# A nanobody on the edge strand of glucosamine 6-phosphate N-acetyltransferase

## The starting design

The target is glucosamine 6-phosphate N-acetyltransferase, an enzyme that acetylates an amino sugar on the route to UDP-GlcNAc. The binder is a nanobody of 113 residues. Every structure here, and every claim about binding, comes from a structure prediction model; nothing was measured at the bench.

Target sequence: MEYKVVLGDWDSLQPPARLVRDEVFIQEQKVPVEEEWDDMDKECLHAVAYDKNGETLGTARLLPDGHIGRMAVRKIGRGFGVGGAMLKLLILQAKERGHKEVVLSAQIHAEKFYTRHGFVREGEEYMDAGIPHVQMRHVFV

Starting binder sequence: QVQLQESGGGLVQPGGSLRLSCAASGTTGSTDFMGWYRQAPGKERELVASIFGDNVFVYAESVEGRFTISRDNVKNTLYLQMNSLKPEDTAMYYCRDFIEGSWGQGTQVTVSS

Modelled complex:
């Protein structure tokens, strides 16, 4: 599958990012609406993935402090490396900002995915929005 | 070690077009992991567009729909087609190889009436 990733701010990418998060986090994973949205989106660099026909496939964000979050891929986009492409791209952006590392809160079921991309688990598991999570860190060499 | 040479910059009026080229030599690298960056005066260098493997194309939102990145693997050359140029696109444009992290010397694009 060929796909395009667009990078931009919240003003530009809010509609497609909201579509993906609503479908994946709220509808599929049953995250409470009030826990999905925060004030940080306006401060973030966002990635949105599209297929060749313009269909939205996924989204992720990079916070000013080097946290990556809100990584979501719609069912129609799964199995094609879309999440990995967005993740690698945001890591590249973090490196270019001068960050020495990136950090994220991984849902436990996605831990192996992040491990393949150089993240290492740290600390204890915890619940967030009813889903078990663990912090993971990728230190740049 | 990879060497990168940009060309195709110049002065153009708003609404015009330019095509940038980046010839890569001295590398075992691939145009599948290269990109274009730009730096306007007083600003940070920013990603404009990149190729990220065989099937992933990346664009900054500010250029999406106007700029098209492409490659010629036979010539080992990366291209950036820039259409509907705006004064805000005025910058030094750099080619970058993501495998070794090498940069070209840059080519100036100036969009002015």
């Amino acid at each position: 599958m060929e796909y395009k990733v667009v990078l931009g701010d919240w003003d530009s990418l809010q509609p497609p990012a909201r579509l993906v998060r609503d479908e994946v986090f709220i509808q599929e994973q049953k995250v409470p609406v009030e826990e999905e949205w925060d004030d940080m989106d306006k401060e973030c660099l966002h990635a949105v993935a599209y297929d060749k026909n313009g269909e939205t496939l996924g989204t992720a964000r990079l916070l000013p402090d080097g946290h990556i979050g809100r990584m979501a891929v719609r069912k129609i986009g799964r199995g094609f490396g879309v999440g990995g492409a967005m993740l690698k791209l945001l890591i590249l952006q973090a490196k270019e900002r001068g960050h020495k590392e990136v950090v994220l809160s991984a849902q436990i079921h996605a831990e192996k995915f992040y491990t393949r991309h150089g993240f290492v688990r740290e600390g204890e598991e915890y619940m967030d929005a009813g889903i078990p999570h663990v912090q993971m860190r990728h230190v740049f060499v | 070690q990879v060497q990168l040479q940009e060309s195709g910059g110049g002065l153009v009026q708003p609404g015009g077009s330019l095509r940038l080229s980046c010839a890569a030599s001295g590398t075992t690298g691939s145009t599948d992991f290269m990109g274009w960056y730009r730096q306007a005066p007083g600003k940070e260098r920013e990603l404009v567009a990149s190729i990220f493997g065989d099937n992933v194309f990346v664009y900054a939102e500010s250029v999406e729909g106007r700029f098209t990145i492409s490659r010629d693997n036979v010539k080992n050359t990366l291209y950036l087609q820039m259409n509907s140029l705006k004064p805000e696109d005025t910058a030094m444009y750099y080619c970058r190889d993501f495998i070794e992290g090498s940069w070209g010397q840059g080519t100036q694009v100036t969009v002015s009436s």

In the modelled complex, the binder's CDR2 runs alongside the target's first strand, residues Y3 to G8. Binder residues N55, F57, Y59 and E61 share backbone-backbone hydrogen bonds with target Y3, V5 and L7, much as neighbouring strands do in a sheet. The N55 side chain also hydrogen-bonds to the backbone of target M1. Binder V56 sits against Y3 and A85, V58 against L7 and L89, F57 against E2, and Y59 against K4.

Around this core, binder E64 forms a salt bridge with target K4, and E61 hydrogen-bonds to S12. On the target's helical side, binder F52 rests on K88, F98 in CDR3 covers L92, and both Y37 and R96 engage E96, the latter through a salt bridge. F33 in CDR1 has no steady contact.

## N55Y

Honestly, the N55Y mutant looks like a big step backward in the predictions. In the current lead, N55 reaches the backbone of target M1 with its side chain and pairs with Y3 through its own backbone. With tyrosine, the model settles on no reliable placement, so there are no new contacts to read. A likely reason is that the bulky ring replaces a small amide suited to hydrogen bonding. N55 stays.

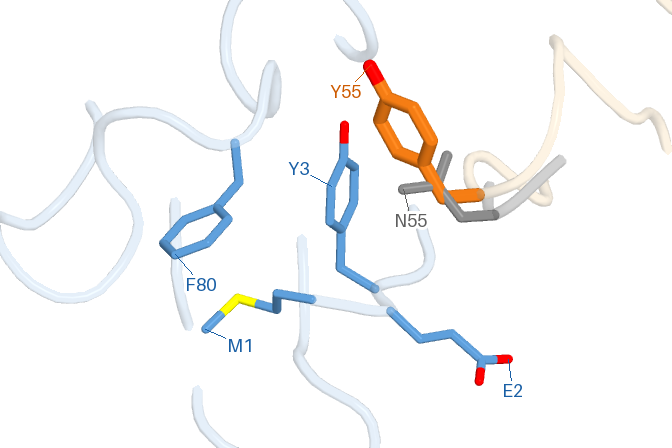
Close-up of N55Y, with the old side chain in gray, the new one in orange and target residues, including M1, E2 and Y3, in blue. Only one of the repeated predictions is pictured each time, with dashes for its possible hydrogen bonds; the text goes by what most predictions agree on, which may be fewer bonds.

## V58I

For the V58I variant, we'd expect binding to be much weaker than the current lead's. V58 lies in the middle of CDR2, against target L7 and L89. Isoleucine is just as greasy but slightly larger, and the predicted complex loses its definition. Perhaps there is little spare room here. The lead keeps V58.

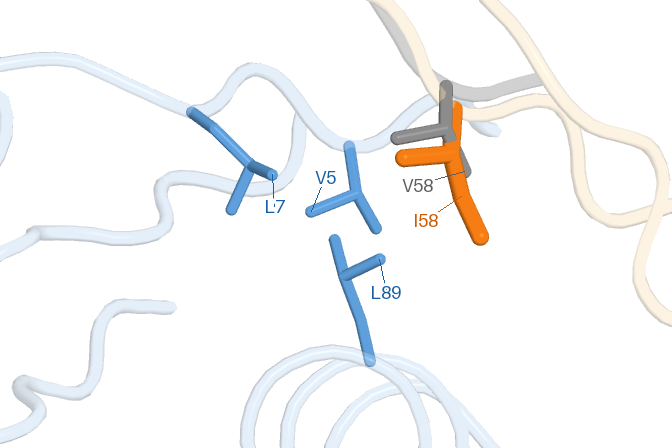
Close-up of V58I beside target residues V5, L7 and L89.

## F52V

Under F52V, the predicted affinity of this binder moves sharply downward. F52, at the start of CDR2, lies over target K88 on the helical side. The model can't place the valine mutant with any confidence, so its contacts remain unknown. Valine's shorter side chain may simply cover less of the surface. F52 is retained.

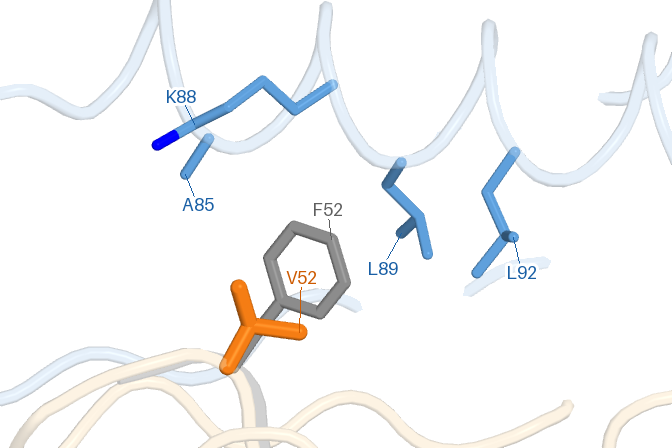
Close-up of F52V, the variant laid onto the earlier design's pose, near target residues A85, K88, L89 and L92.

## V56M

Predicted binding by the V56M variant resembles that of the current lead. V56 touches target Y3 and A85; methionine keeps both and adds V5 and L89. The longer, flexible side chain evidently finds more to touch, yet the extra contacts bring no predicted gain, and the contacts don't say why. The lead goes on with V56.

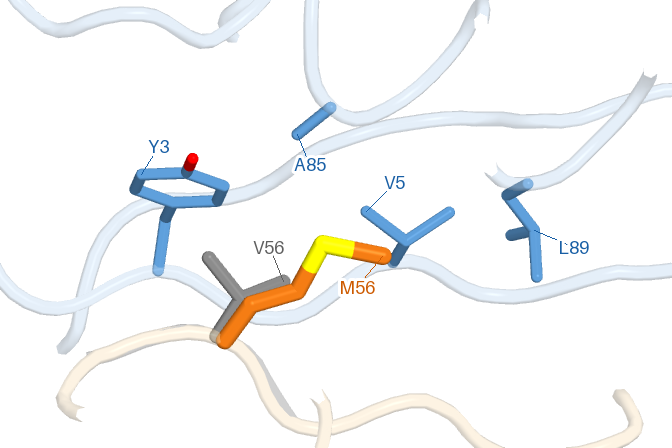
Close-up of V56M beside target residues Y3, V5, A85 and L89.

## F98Y

If F98Y goes ahead, the current lead is predicted to be by far the better binder of the target. F98, in CDR3, packs against target L92. The swap adds only a hydroxyl, but the model no longer offers a trustworthy pose. One plausible reason is that a polar group is unwelcome beside an oily leucine. F98 remains.

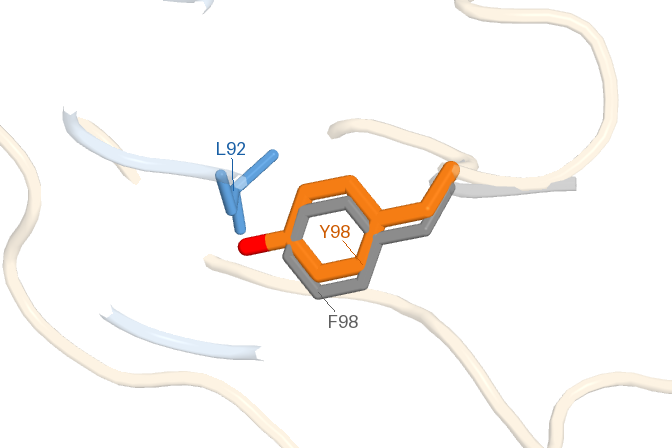
Close-up of F98Y beside target residue L92.

## V58Y

Honestly, the V58Y mutant looks like a large step backward, as far as the model can tell. The valine it replaces nestles against target L7 and L89, and the predicted arrangement doesn't survive with confidence. Tyrosine is far larger than valine, so crowding is the natural suspect, in keeping with the isoleucine result. V58 stays in the lead.

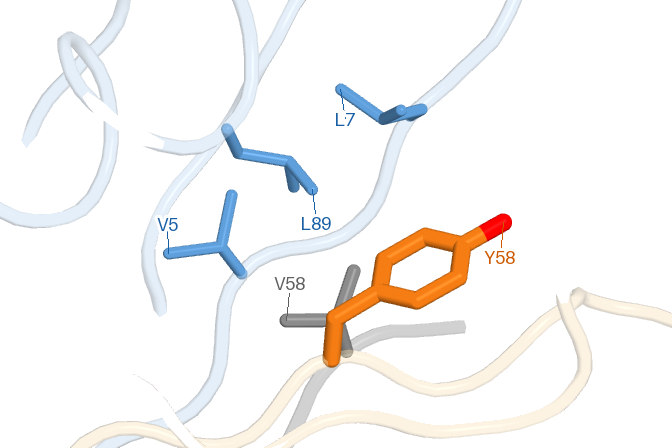
Close-up of V58Y beside target residues V5, L7 and L89.

## F33W

For the F33W variant, we'd expect binding to be stronger than the current lead's. F33 in CDR1 makes no steady contact with the target, whereas W33 packs against L92. Elsewhere, binder V56 loses its touch on A85. The larger aromatic surface probably helps by reaching a leucine that phenylalanine leaves alone. W33 is carried forward, so the current lead is now the starting design plus F33W.

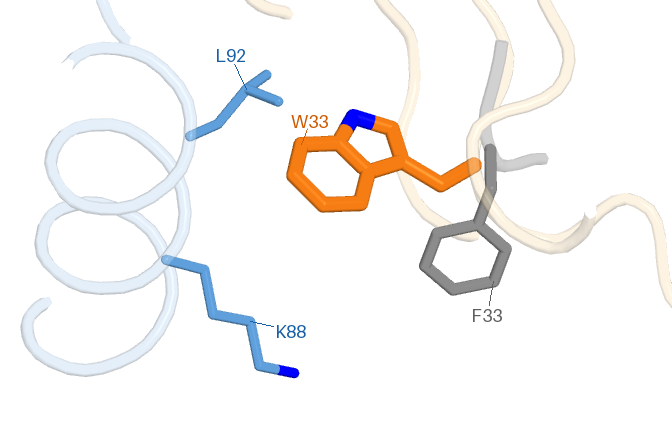
Close-up of F33W beside target residues K88 and L92.

## V58I, now alongside W33

Under V58I, the predicted affinity of this binder moves downward, though less drastically than when the same swap was made on the starting design. This time the pose is readable, and I58 touches the same target residues as V58 did, L7 and L89. The contact list therefore doesn't explain the loss; slight crowding from the extra carbon is a reasonable guess. V58 holds its place.

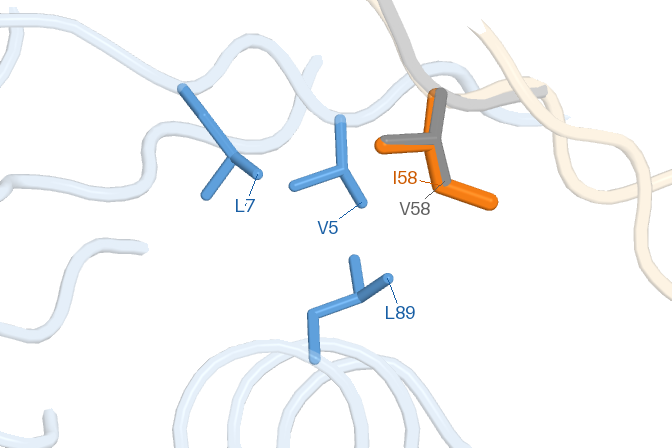
Close-up of V58I beside target residues V5, L7 and L89.

## F52Y

Predicted binding by the F52Y variant trails that of the current lead. F52 now only grazes target K88, while Y52 forms a hydrogen bond to it. That looks like a gain on paper, but the model doesn't reward it. A hydrogen bond to a flexible, solvent-loving lysine may be worth little. The lead keeps F52.

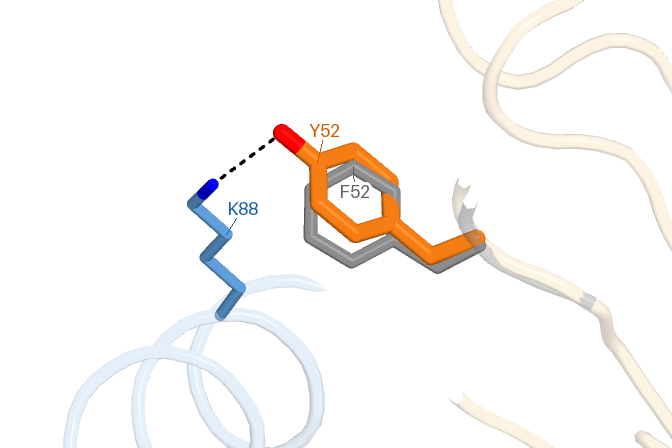
Close-up of F52Y beside target residue K88.

## V56Y

If V56Y goes ahead, the current lead is expected to be much the better binder of the target. V56 packs against target Y3 in this background, and the tyrosine mutant yields no dependable pose. Since methionine is tolerated here, added size alone may not be the trouble; a stiff aromatic ring could be harder to fit than a flexible chain. V56 is kept.

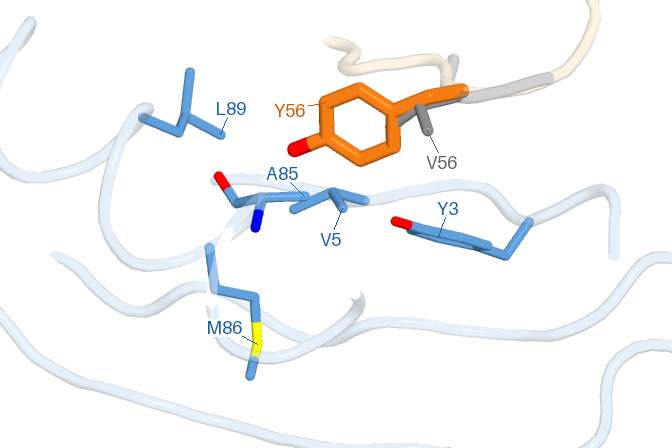
Close-up of V56Y, the variant laid onto the earlier design's pose, near target residues Y3, V5, A85, M86 and L89.

## Y59F

Honestly, the Y59F mutant looks like a major step backward by prediction. The swap removes a single hydroxyl. The backbone pairing with target V5 and L7 persists, but the side chain's packing on K4 disappears. The hydroxyl probably suits the surroundings of a charged lysine better than a bare ring does. Y59 stays.

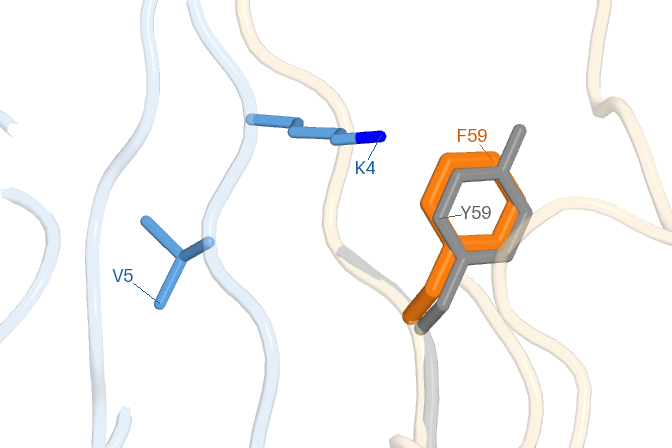
Close-up of Y59F beside target residues K4 and V5.

## N55M

For the N55M variant, we'd expect binding to be far weaker than the current lead's. N55 hydrogen-bonds to the backbone of target M1, packs on E2 and pairs with Y3 through its backbone. Methionine leaves the model without a clear pose. Its side chain can't replace the amide's hydrogen bonding, which probably matters, and tyrosine, also lacking that amide, fared badly too. N55 is retained.

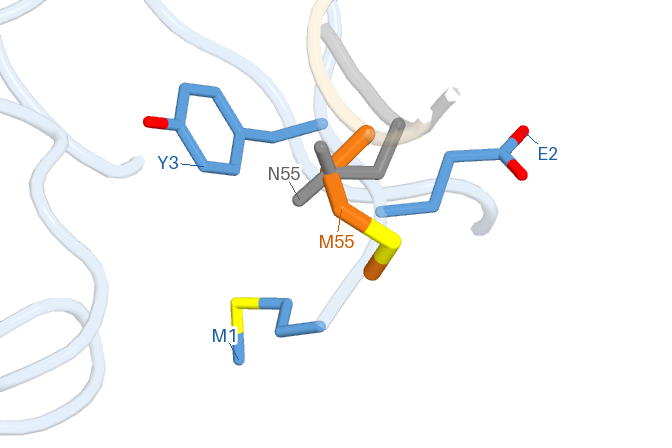
Close-up of N55M beside target residues M1, E2 and Y3.

## F52L

Under F52L, the predicted affinity of this binder moves upward. The local picture hardly changes: both F52 and L52 make only marginal contact with target K88. The contacts don't account for the gain, though a smaller, purely aliphatic side chain may sit more comfortably here. L52 joins W33 in the current lead.

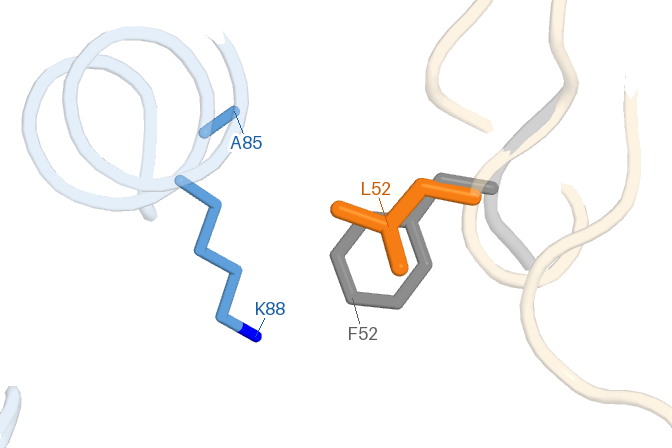
Close-up of F52L beside target residues A85 and K88.

## F98W

Predicted binding by the F98W variant trails that of the current lead by a wide margin. Both F98 and W98 pack against target L92, so a lost contact isn't the explanation. Tryptophan's extra bulk may strain this part of CDR3, but that is only an inference. F98 remains in the lead.

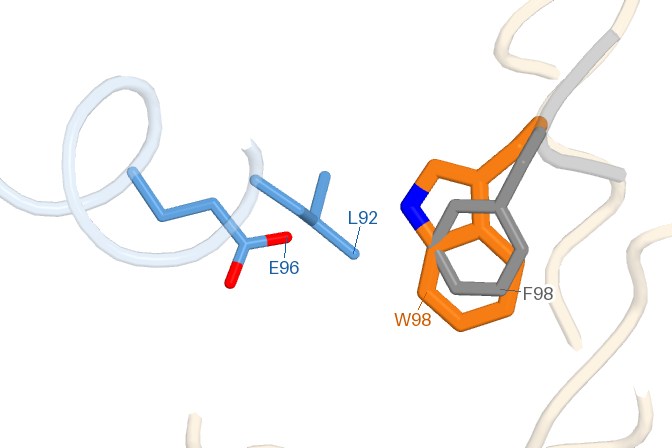
Close-up of F98W beside target residues L92 and E96.

## F98I

If F98I goes ahead, the current lead is predicted to be outperformed as a binder of the target. I98 keeps the packing on L92. Nearby, binder W33 gains contact with L89, while L52 and V56 both now touch A85. A compact aliphatic side chain probably suits leucine while letting its neighbours settle closer. The lead now carries W33, L52 and I98.

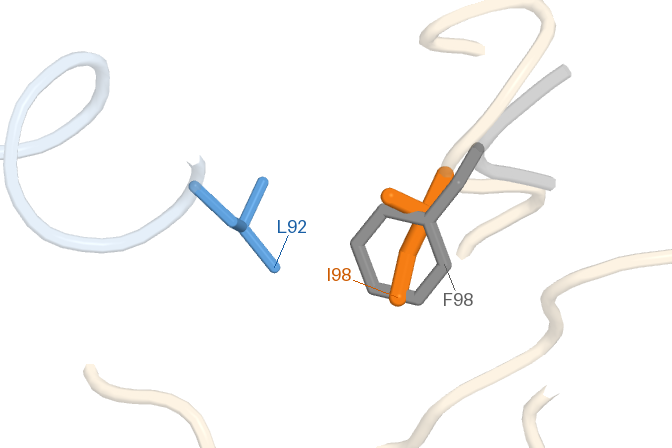
Close-up of F98I beside target residue L92.

## D54K

Honestly, the D54K mutant looks like a wash in the model's view. Neither D54 nor K54 has a steady contact with the target, although neighbouring N55 gains some packing on M1. Reversing a charge probably matters little where the side chain meets nothing. D54 stays.

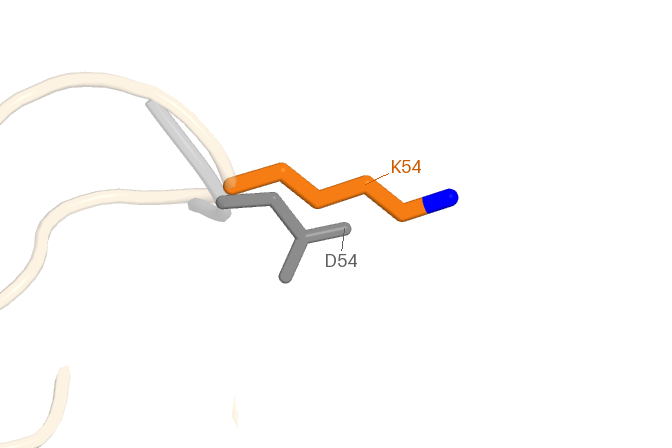
Close-up of D54K, with no target residue close enough to be drawn.

## L52F

For the L52F variant, we'd expect binding to be weaker than the current lead's. L52 packs on target A85; F52 gives that up for a glancing touch on K88, and binder V56 loses A85 as well. The small alanine probably pairs better with leucine than with a broad ring. L52 is kept.

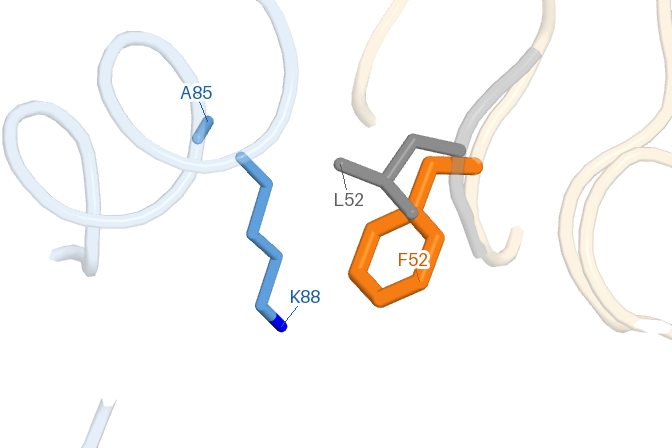
Close-up of L52F beside target residues A85 and K88.

## The final design

The best design overall is the starting nanobody with F33W + F52L + F98I, and it is predicted to bind far better than the start. In its confidently modelled interface, W33 packs on target K88, L89 and L92, L52 on A85, and I98 on L92. The strand pairing and the contacts of E61, E64, Y37 and R96 are all preserved.

Final binder sequence: QVQLQESGGGLVQPGGSLRLSCAASGTTGSTDWMGWYRQAPGKERELVASILGDNVFVYAESVEGRFTISRDNVKNTLYLQMNSLKPEDTAMYYCRDIIEGSWGQGTQVTVSS

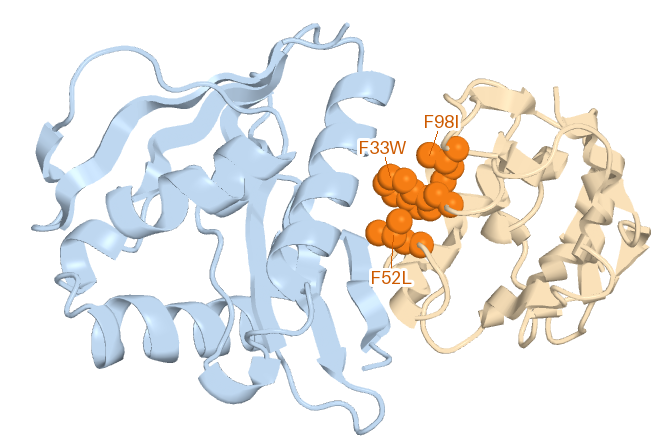
The whole final complex, with the target in pale blue, the binder in pale orange and the side chains that differ from the start as orange spheres.

## What this target wants from a binder

The predictions favor a binder that pairs its CDR2 backbone with the target's edge strand at Y3, V5 and L7, and keeps the side chains there nearly as they are. Position 55 wants asparagine; tyrosine and methionine both cost dearly. Position 58 wants valine, since even isoleucine loses ground. Position 59 wants tyrosine, hydroxyl included. Position 56 accepts valine or methionine but not tyrosine.

The helical side, around A85, K88, L89 and L92, rewards a different mix. Tryptophan at 33 is favored for its broad apolar reach. Leucine is the best residue tried at 52, ahead of phenylalanine in two backgrounds, while valine and tyrosine fell short in earlier ones. At 98, isoleucine is favored over phenylalanine, and tyrosine and tryptophan are best avoided.

The charged partners, E64 with K4 and R96 with E96, were never varied. Keeping them is sensible, but their worth is untested even in the model. Position 54 looks indifferent to charge. The broader caution is that extra contacts didn't guarantee a better prediction: V56M and F52Y both gained some without any predicted benefit.